Editing a nanobody against an anti-sigma factor antagonist

The surface that this nanobody covers on its target, an anti-sigma factor antagonist from Streptosporangiaceae, is pieced together from helices, strands and loops. It mixes aromatic rings and prolines with polar and charged groups. All structures and binding effects described here are computed, and would need experiments to confirm them.

Target sequence: MSDLHISAPTTRFVVESSGSAGVLTVRGTLDYTAHDSATEFFDKAFAQFGPHLVVNLLELDFLDSRATGLLIGCWKRAVDEGGWLSLVAVEQGAARVLWITGLAFHVPVYPTVEEALAAAPAQD

Starting nanobody: QVQLVESGGGLVQAGGSLRLSCAASGFTSNGYGAAWFRRAPGKEREFVAAINWNGSFTYYTDSVKGRFTISRDHAKNTVSLQMNSLRPEDTAVYYCARPKYGMMSPDESEYAYWGQGTRVTVSA

Predicted starting complex, target first:
Amino acid sequence: MSDLHISAPTTRFVVESSGSAGVLTVRGTLDYTAHDSATEFFDKAFAQFGPHLVVNLLELDFLDSRATGLLIGCWKRAVDEGGWLSLVAVEQGAARVLWITGLAFHVPVYPTVEEALAAAPAQD
Amino acid sequence: QVQLVESGGGLVQAGGSLRLSCAASGFTSNGYGAAWFRRAPGKEREFVAAINWNGSFTYYTDSVKGRFTISRDHAKNTVSLQMNSLRPEDTAVYYCARPKYGMMSPDESEYAYWGQGTRVTVSA
């Protein structure tokens, strides 16, 4: 066990392009300990794709309520920049806190990446 | 330029029906709640009905429950208010509104975008 107190990333971020949009997949645990890493990852995604993002949460193991604030902030940023941000999650999954907090009633949430992309606004 | 345009107002006899529509342009197409408010002569503007971004939840002020139905059509980017069993006290200018960040709310201050209004007159 040589690493009894090793802090390791519990969160993995993967980005893929789909047209002009970015599809950001988050794996592992998204909680307050991932805040700085998630912020950096989202900043880079906004720089690359502008405010046209799908955040795929289907591969998460856990999402805590404090991390939902980061998602709200990213969504508001996308709207402020004239774009859109959508989440991909299911109510029965690890991101069920989106429904418990009521976020899913305010931010677009789709059950699949394909549906989120299909609902995206037409390009300019 | 964000723009909301109401239509469908007019004169109708008590007990009649009317359908209002609100067309939106200049928005990115998804992710917003919407609402109808009304201003009767000599009164403050008041909440009538609201619908969330995907139509899964609706709210109505008590005086219109069972008579009015709010709905939305994502393909046309429209929100509608079906008004049945109209009463003289429903006489008002009706406004559609959308929040900047997509909140479904009876609170007028949560709404950043407003139409010019459409007049509904219900004769006794």
């Amino acid at each position: 066990m040589s690493d009894l107190h090793i802090s390791a990333p519990t969160t993995r971020f993967v980005v893929e392009s789909s047209g002009s949009a970015g599809v950001l997949t988050v794996r592992g645990t998204l909680d307050y300990t991932a805040h700085d890493s998630a912020t950096e990852f989202f900043d880079k995604a906004f720089a690359q794709f502008g405010p046209h993002l799908v955040v795929n949460l289907l591969e998460l193991d856990f999402l805590d309520s404090r991390a939902t604030g980061l998602l709200i902030g990213c969504w508001k940023r996308a709207v402020d920049e004239g774009g859109w941000l959508s989440l991909v999650a299911v109510e029965q999954g690890a991101a069920r806190v989106l429904w418990i907090t009521g976020l899913a009633f305010h931010v677009p949430v789709y059950p699949t990446v394909e549906e989120a992309l299909a609902a995206a606004p037409a390009q300019d | 330029q964000v723009q909301l345009v109401e239509s469908g107002g007019g004169l109708v006899q008590a007990g009649g029906s009317l359908r209002l529509s609100c067309a939106a342009s200049g928005f990115t197409s998804n992710g917003y709640g919407a609402a109808w408010f009304r201003r009767a002569p000599g009164k403050e503007r008041e909440f009538v009905a609201a619908i969330n971004w995907n139509g899964s939840f609706t709210y109505y002020t008590d005086s219109v429950k069972g008579r009015f139905t709010i709905s939305r059509d994502h393909a046309k980017n429209t929100v509608s208010l079906q008004m049945n069993s109209l009463r003289p006290e429903d006489t008002a200018v009706y406004y559609c509104a959308r929040p900047k960040y997509g909140m479904m709310s009876p609170d007028e201050s949560e709404y950043a975008y407003w139409g010019q209004g459409t007049r509904v007159t219900v004769s006794a």

Residues are numbered sequentially along each chain, without an antibody numbering scheme. Every edit is in the binder, whose binding loops are CDR1, CDR2 and CDR3. Each design is built from the best design so far and compared with it.

The first design combines Ser56Asp in CDR2 with Gly102Tyr in CDR3. The starting nanobody cannot be placed reliably on the target, so neither old residue has known contacts. Once these edits are introduced, the predicted interaction weakens. The variant cannot be placed either, leaving no contacts to explain the result, and both edits are dropped.

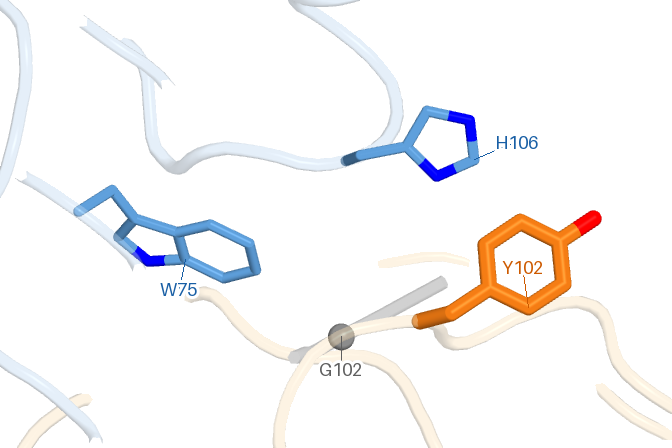
Gly102Tyr near target Trp75 and His106, with the old side chain in gray, the new one in orange and target residues in blue. Here and below, any dashes link polar atoms that lie close in one sampled model; only those that persist from model to model count as bonds in the text.

Lys100Asn replaces a long, positive CDR3 side chain, whose partners are unknown, with a short neutral amide. The variant shows reduced binding in the prediction. Its position is also uncertain, so loss of charge or reach is only a possible cause. The starting sequence stays.

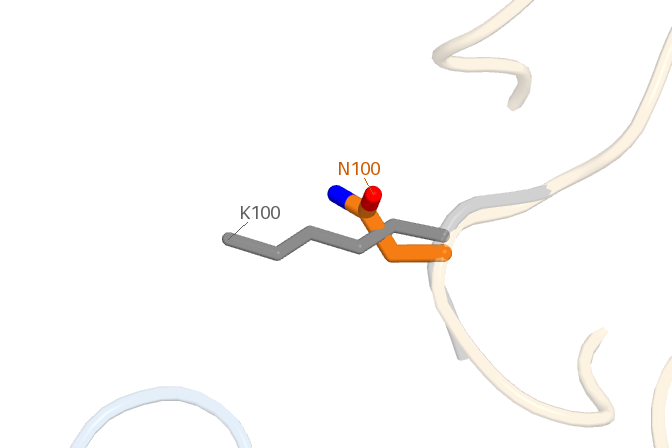
Lys100Asn, with the old binder laid onto the new pose and no target residue near enough to draw.

Gly31Gln adds a polar side chain to CDR1, while Lys100Arg changes the positive group in CDR3. Neither old residue has dependable contacts. The pair is expected to improve binding and is carried forward. The binder now has a defined position: its Gln31 rests on target Pro108 and hydrogen-bonds to target Tyr110, and its Arg100 forms a salt bridge with target Asp80. Either edit, or both, could be responsible.

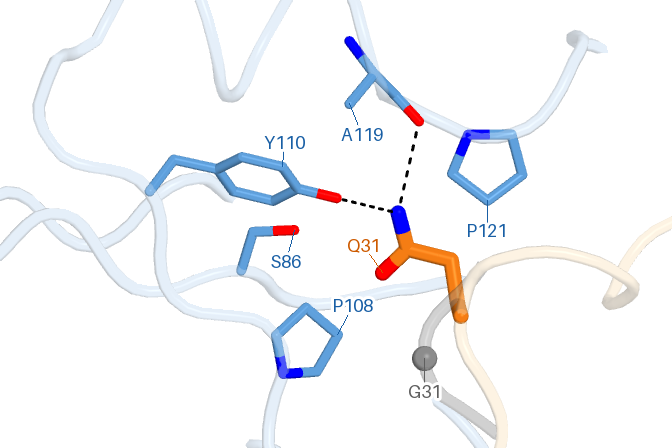
Gly31Gln among target Ser86, Pro108, Tyr110, Ala119 and Pro121.

Trp53Met alters a CDR2 residue that lies along the target from His106 to Tyr110 and hydrogen-bonds to the backbone of target Ala104 and Val107. The computed verdict is greatly reduced binding, so Trp53 stays. The variant has no reliable placement, probably because flexible methionine offers neither tryptophan's broad face nor its ring NH donor.

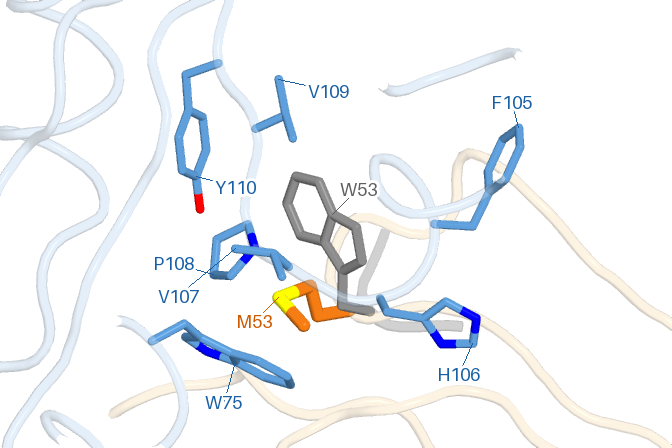
Trp53Met beside target Trp75 and the stretch from Phe105 to Tyr110.

Thr28Asn changes a CDR1 residue with no consistent target contact. With this edit, the modelled interaction strengthens, and it is kept. Binder Asn28 hydrogen-bonds to the backbone of target Ala119 and leans on target Pro121, while binder Gln31 switches its hydrogen bond from target Tyr110 to Ser86. The amide probably reaches surface that the shorter threonine cannot.

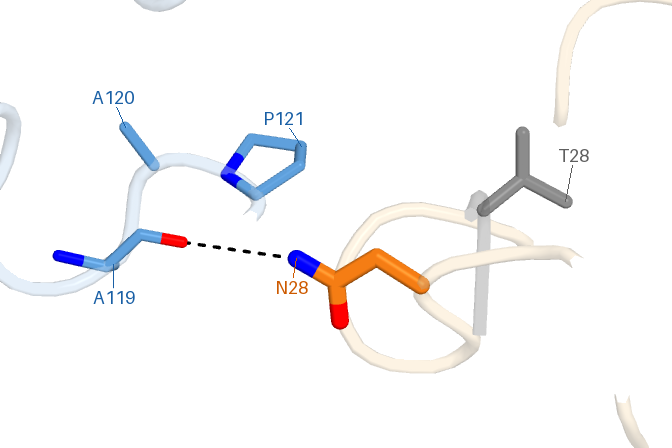
Thr28Asn next to target Ala119, Ala120 and Pro121.

Asn28Thr, Gln31Gly and Arg100Lys restore starting residues, and Asp107Thr joins them in CDR3. Binder Asn28 and Gln31 between them touch target Ser86, Pro108, Ala119 and Pro121. Binder Arg100 pairs with target Asp80, and binder Asp107 has no regular partner. This variant shows reduced predicted binding and is set aside. The binder's Thr28 and Gly31 only graze the target and its Thr107 stays uninvolved, but its Lys100 keeps the salt bridge. That suggests the loss lies in CDR1, though no edit is isolated.

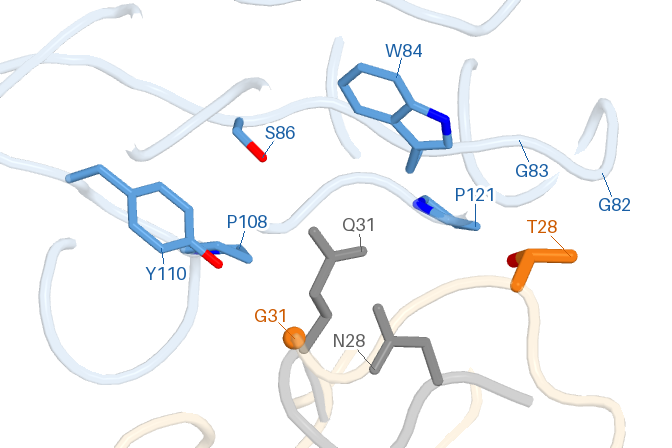
Gln31Gly and Asn28Thr, with target residues including Trp84, Ser86, Pro108 and Pro121.

Tyr101Ala trims a CDR3 ring that sits against target Trp75, Lys76, Val79 and Asp80 and hydrogen-bonds to that aspartate. The edit is expected to weaken binding sharply and is discarded. The binder loses its defined position, plausibly because a methyl group can neither cover this helix face nor donate a hydrogen bond.

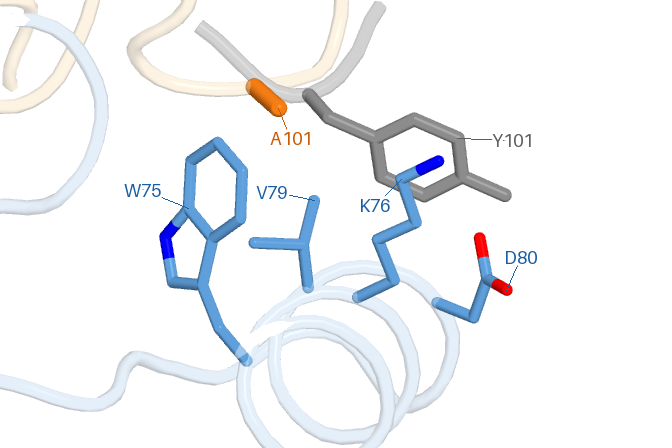
Tyr101Ala laid onto the earlier pose, beside target Trp75, Lys76, Val79 and Asp80.

Gln31Trp, Asn52Met, Trp53Leu and Met103Tyr span all three loops. Binder Gln31 contacts target Ser86, Pro108 and Pro121, and binder Asn52 hydrogen-bonds to the backbone of target Phe105. The binder's Trp53 covers target Ala104 through Tyr110, and its Met103 meets target Trp75 and His106. The verdict is much weaker predicted binding, and none is kept. No trustworthy placement remains. Losing Trp53 may be enough, given the methionine result, but the other edits could contribute.

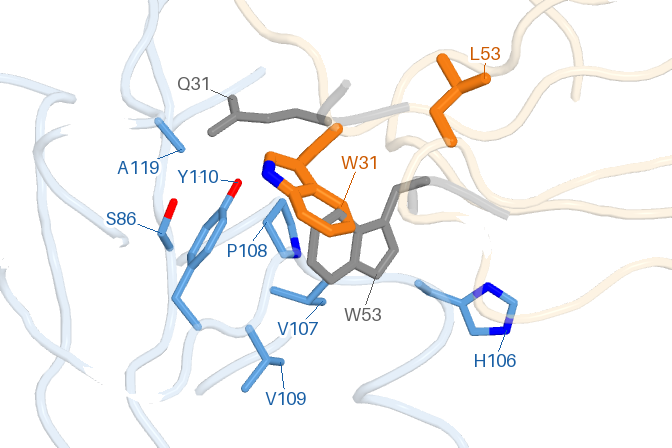
Trp53Leu and Gln31Trp laid onto the earlier pose, near target Ser86, His106 through Tyr110, and Ala119.

Ser56Ile puts a branched hydrocarbon where serine just brushes target Phe105. Once it is introduced, the computed interaction weakens, so serine stays. Binder Ile56 finds no lasting contact, although its neighbor Phe57 now meets target Phe105. These contacts do not readily explain the loss.

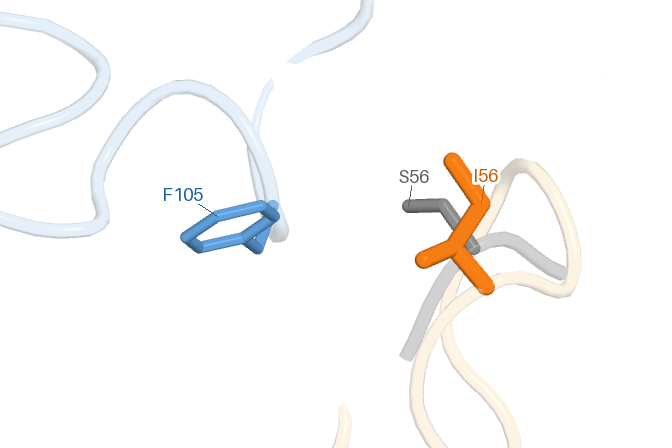
Ser56Ile near target Phe105.

Met104Phe changes a CDR3 residue whose backbone hydrogen-bonds to target His106. The variant shows improved binding in the model and becomes the best design so far. Binder Phe104 now lies against that histidine, and binder Phe57 against target Phe105, while binder Trp53 loses its hydrogen bond to target Val107. The added ring packing seems to outweigh the lost hydrogen bonding.

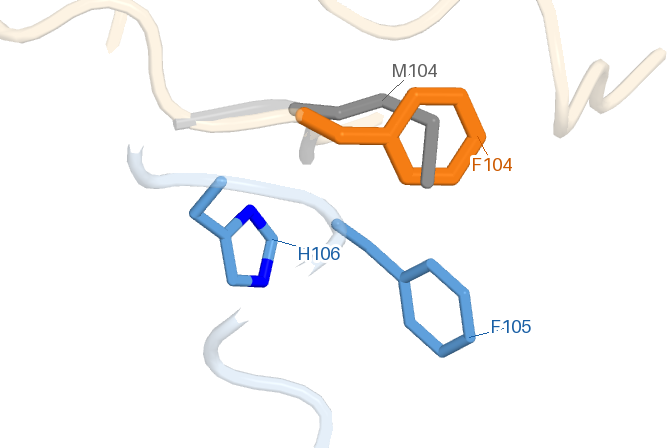
Met104Phe beside target Phe105 and His106.

Asn28Tyr, Phe57Ile, Met103Glu and Ala112His come together. Beforehand, binder Asn28 contacts target Ala119 and Pro121, and binder Phe57 touches target Phe105. The binder's Met103 rests on target Trp75, Lys76 and His106, and its Ala112 has no stable partner. The combination is expected to improve binding greatly, and all four edits are carried forward.

Binder Tyr28 spreads across target Gly83, Trp84, Pro121 and Gln123. The binder's Ile57 still touches target Phe105, its Glu103 only skims target His106, and its His112 remains unengaged. In CDR1, Asn30 gains a hydrogen bond to target Tyr110, while Gln31 leaves target Ser86 and Pro108 to hydrogen-bond with target Trp75 and lie against Trp84. A better CDR1 fit is a plausible cause, but the credit belongs to the set.

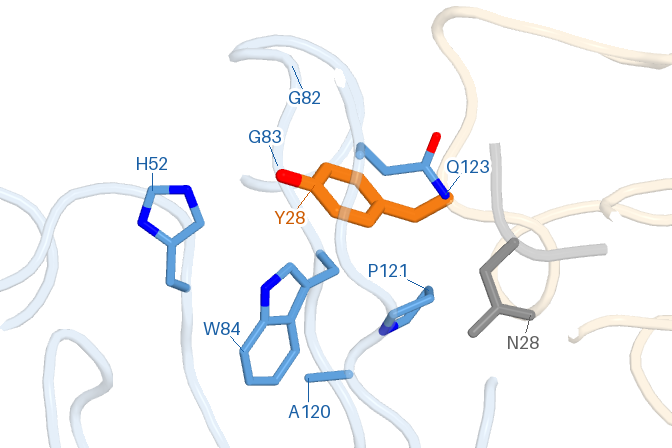
Asn28Tyr among target residues including Gly83, Trp84, Pro121 and Gln123.

Tyr28Thr exchanges the ring covering target Gly83, Trp84, Pro121 and Gln123 for the starting residue. The modelled verdict is far weaker binding, so tyrosine stays. Binder Thr28 reaches only target Gly82. Binder Asn30 loses its hydrogen bond, and binder Gln31 returns to target Pro108 and Tyr110. A new backbone hydrogen bond from binder Gly102 to target His106 does not compensate. The large ring probably both supplies packing and positions the rest of CDR1.

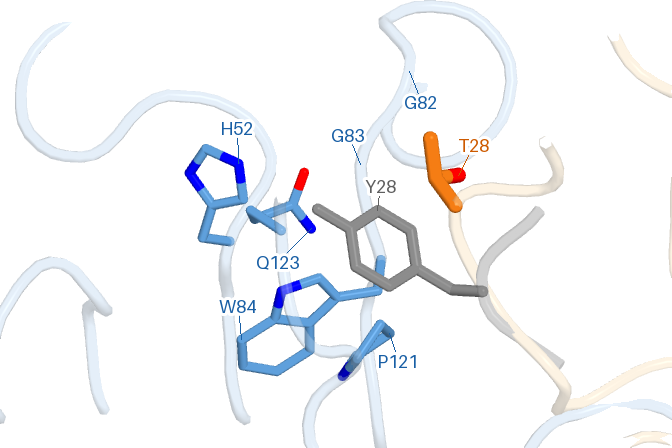
Tyr28Thr with target residues including Gly82, Gly83, Trp84 and Pro121.

Tyr101Glu places an acid where the ring contacts target Trp75, Lys76, Val79 and Asp80. With this edit, the predicted interaction weakens severely, and it is dropped. The binder can no longer be placed with confidence. Since alanine also fares poorly here, loss of the phenol ring is the likely common cause, perhaps compounded by repulsion from target Asp80.

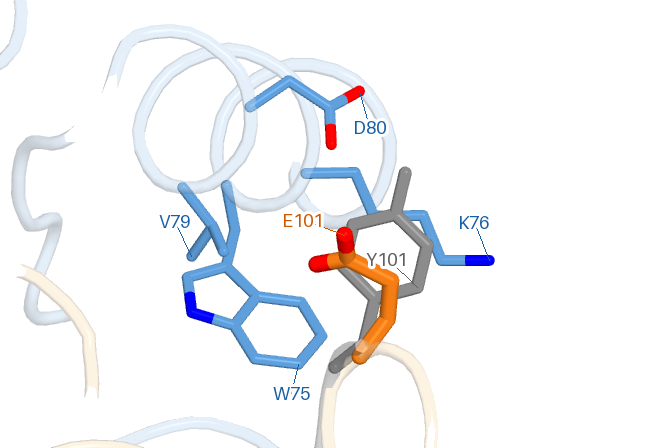
Tyr101Glu laid onto the earlier pose, facing target Trp75, Lys76, Val79 and Asp80.

The next design carries Tyr28Ile, Trp53His, Tyr101Arg and Glu103Tyr. The three old rings cover, respectively, the target's Trp84 and Pro121 patch, its Phe105 to Tyr110 stretch and its Trp75 helix, while the glutamate lightly touches target His106. The variant shows greatly reduced computed binding and is not kept. Its placement is unresolved, which fits the removal of three aromatic anchors, although the individual effects cannot be separated.

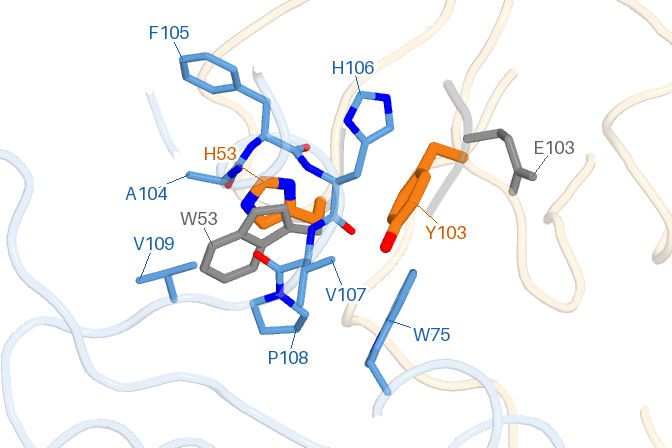
Trp53His and Glu103Tyr laid onto the earlier pose, with target Trp75 and Ala104 through Val109.

Tyr28Thr, Gln31Gly, Ile57Phe and Phe104Met all restore starting residues. Binder Tyr28 and Gln31 both lean on target Trp84, and the glutamine hydrogen-bonds to target Trp75 and the backbone of target Leu85. Binder Ile57 and Phe104 touch target Phe105 and His106, respectively. These edits are expected to weaken binding substantially and are discarded. All four replacements make glancing contact at most, and binder Tyr32 loses its packing against target Val79. The Tyr28Thr edit alone could account for much of this.

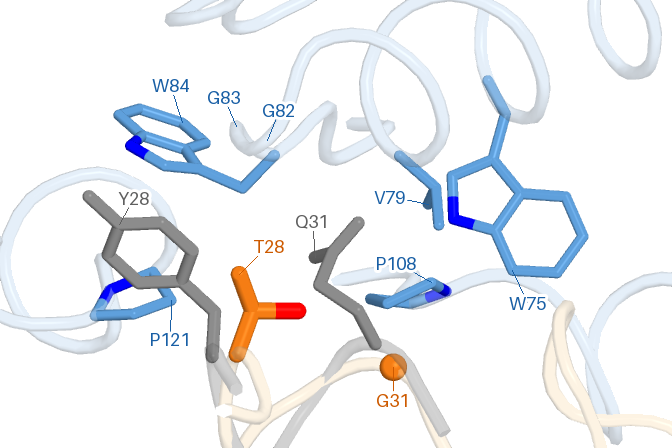
Tyr28Thr and Gln31Gly, with target residues including Trp75, Val79, Trp84 and Pro121.

Gln31Ala shortens the side chain that meets target Trp75, Trp84 and Leu85, while Tyr111Phe alters a CDR3 residue without a persistent contact. The predicted verdict is much reduced binding, and neither edit is kept. Binder Ala31 touches only target Pro108, and binder Tyr28 loses target Trp84, though the backbone of binder Gly102 gains a hydrogen bond to target His106. The missing amide is the likelier cause, but an indirect effect of Tyr111Phe is not excluded.

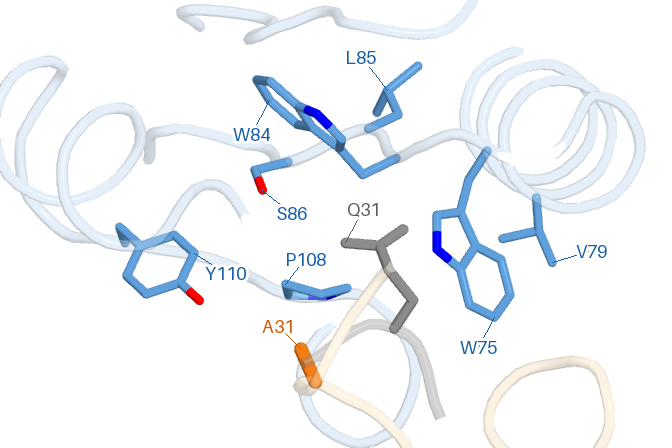
Gln31Ala among target residues including Trp75, Trp84, Leu85 and Pro108.

Asn52Asp swaps a CDR2 amide, hydrogen-bonded to the backbone of target Phe105, for an acid of similar shape. Once it is introduced, the modelled interaction weakens greatly, so asparagine stays. No dependable placement survives. Aspartate's charged side chain cannot donate a hydrogen bond and is costly to bury, and either property could explain the loss.

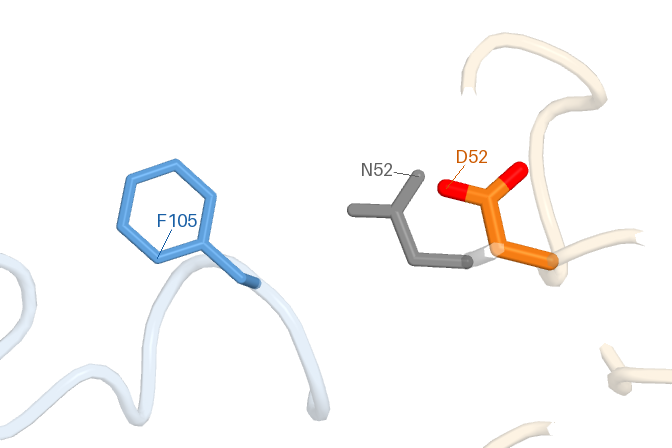
Asn52Asp beside target Phe105.

The best design overall carries Thr28Tyr, Gly31Gln, Phe57Ile, Lys100Arg, Met103Glu, Met104Phe and Ala112His. It has a confidently modelled interface and is predicted to bind far better than the starting nanobody.

Final sequence: QVQLVESGGGLVQAGGSLRLSCAASGFYSNQYGAAWFRRAPGKEREFVAAINWNGSITYYTDSVKGRFTISRDHAKNTVSLQMNSLRPEDTAVYYCARPRYGEFSPDESEYHYWGQGTRVTVSA

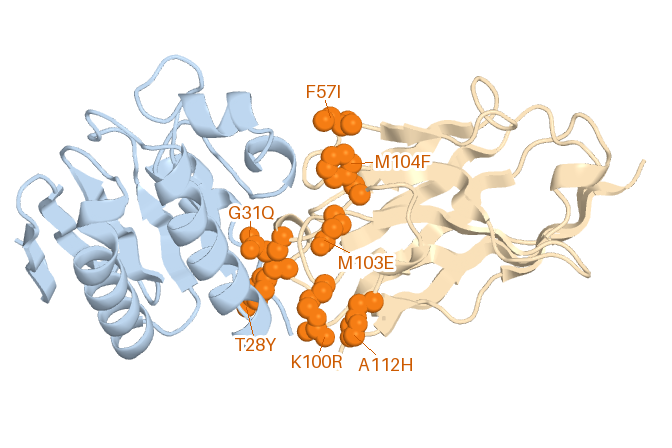
The whole final complex, with the target in pale blue, the binder in pale orange and side chains that differ from the start as orange spheres.

Against this target, the predictions favor three aromatic anchors on the binder. Tyr28 covers the patch around target Trp84 and Pro121. Trp53 lies along target Phe105 to Tyr110 and hydrogen-bonds to nearby backbone. Tyr101 rests on the target helix running from Trp75 to Asp80 and hydrogen-bonds to the aspartate. Every single-residue replacement tried at these positions brings a large predicted loss.

Around the anchors, the predictions favor neutral amides: binder Asn52 at the backbone of target Phe105 and, on less direct evidence, binder Gln31 beside target Trp75, Trp84 and Leu85. They also prefer phenylalanine to methionine at binder position 104, against target His106. The binder's Ile57, Arg100, Glu103 and His112 arrive only with other edits, so their separate value is unknown. The predictions argue against trading the anchor rings for smaller or nonaromatic side chains, placing acids at binder positions 52 or 101, shrinking Gln31, or putting isoleucine at position 56.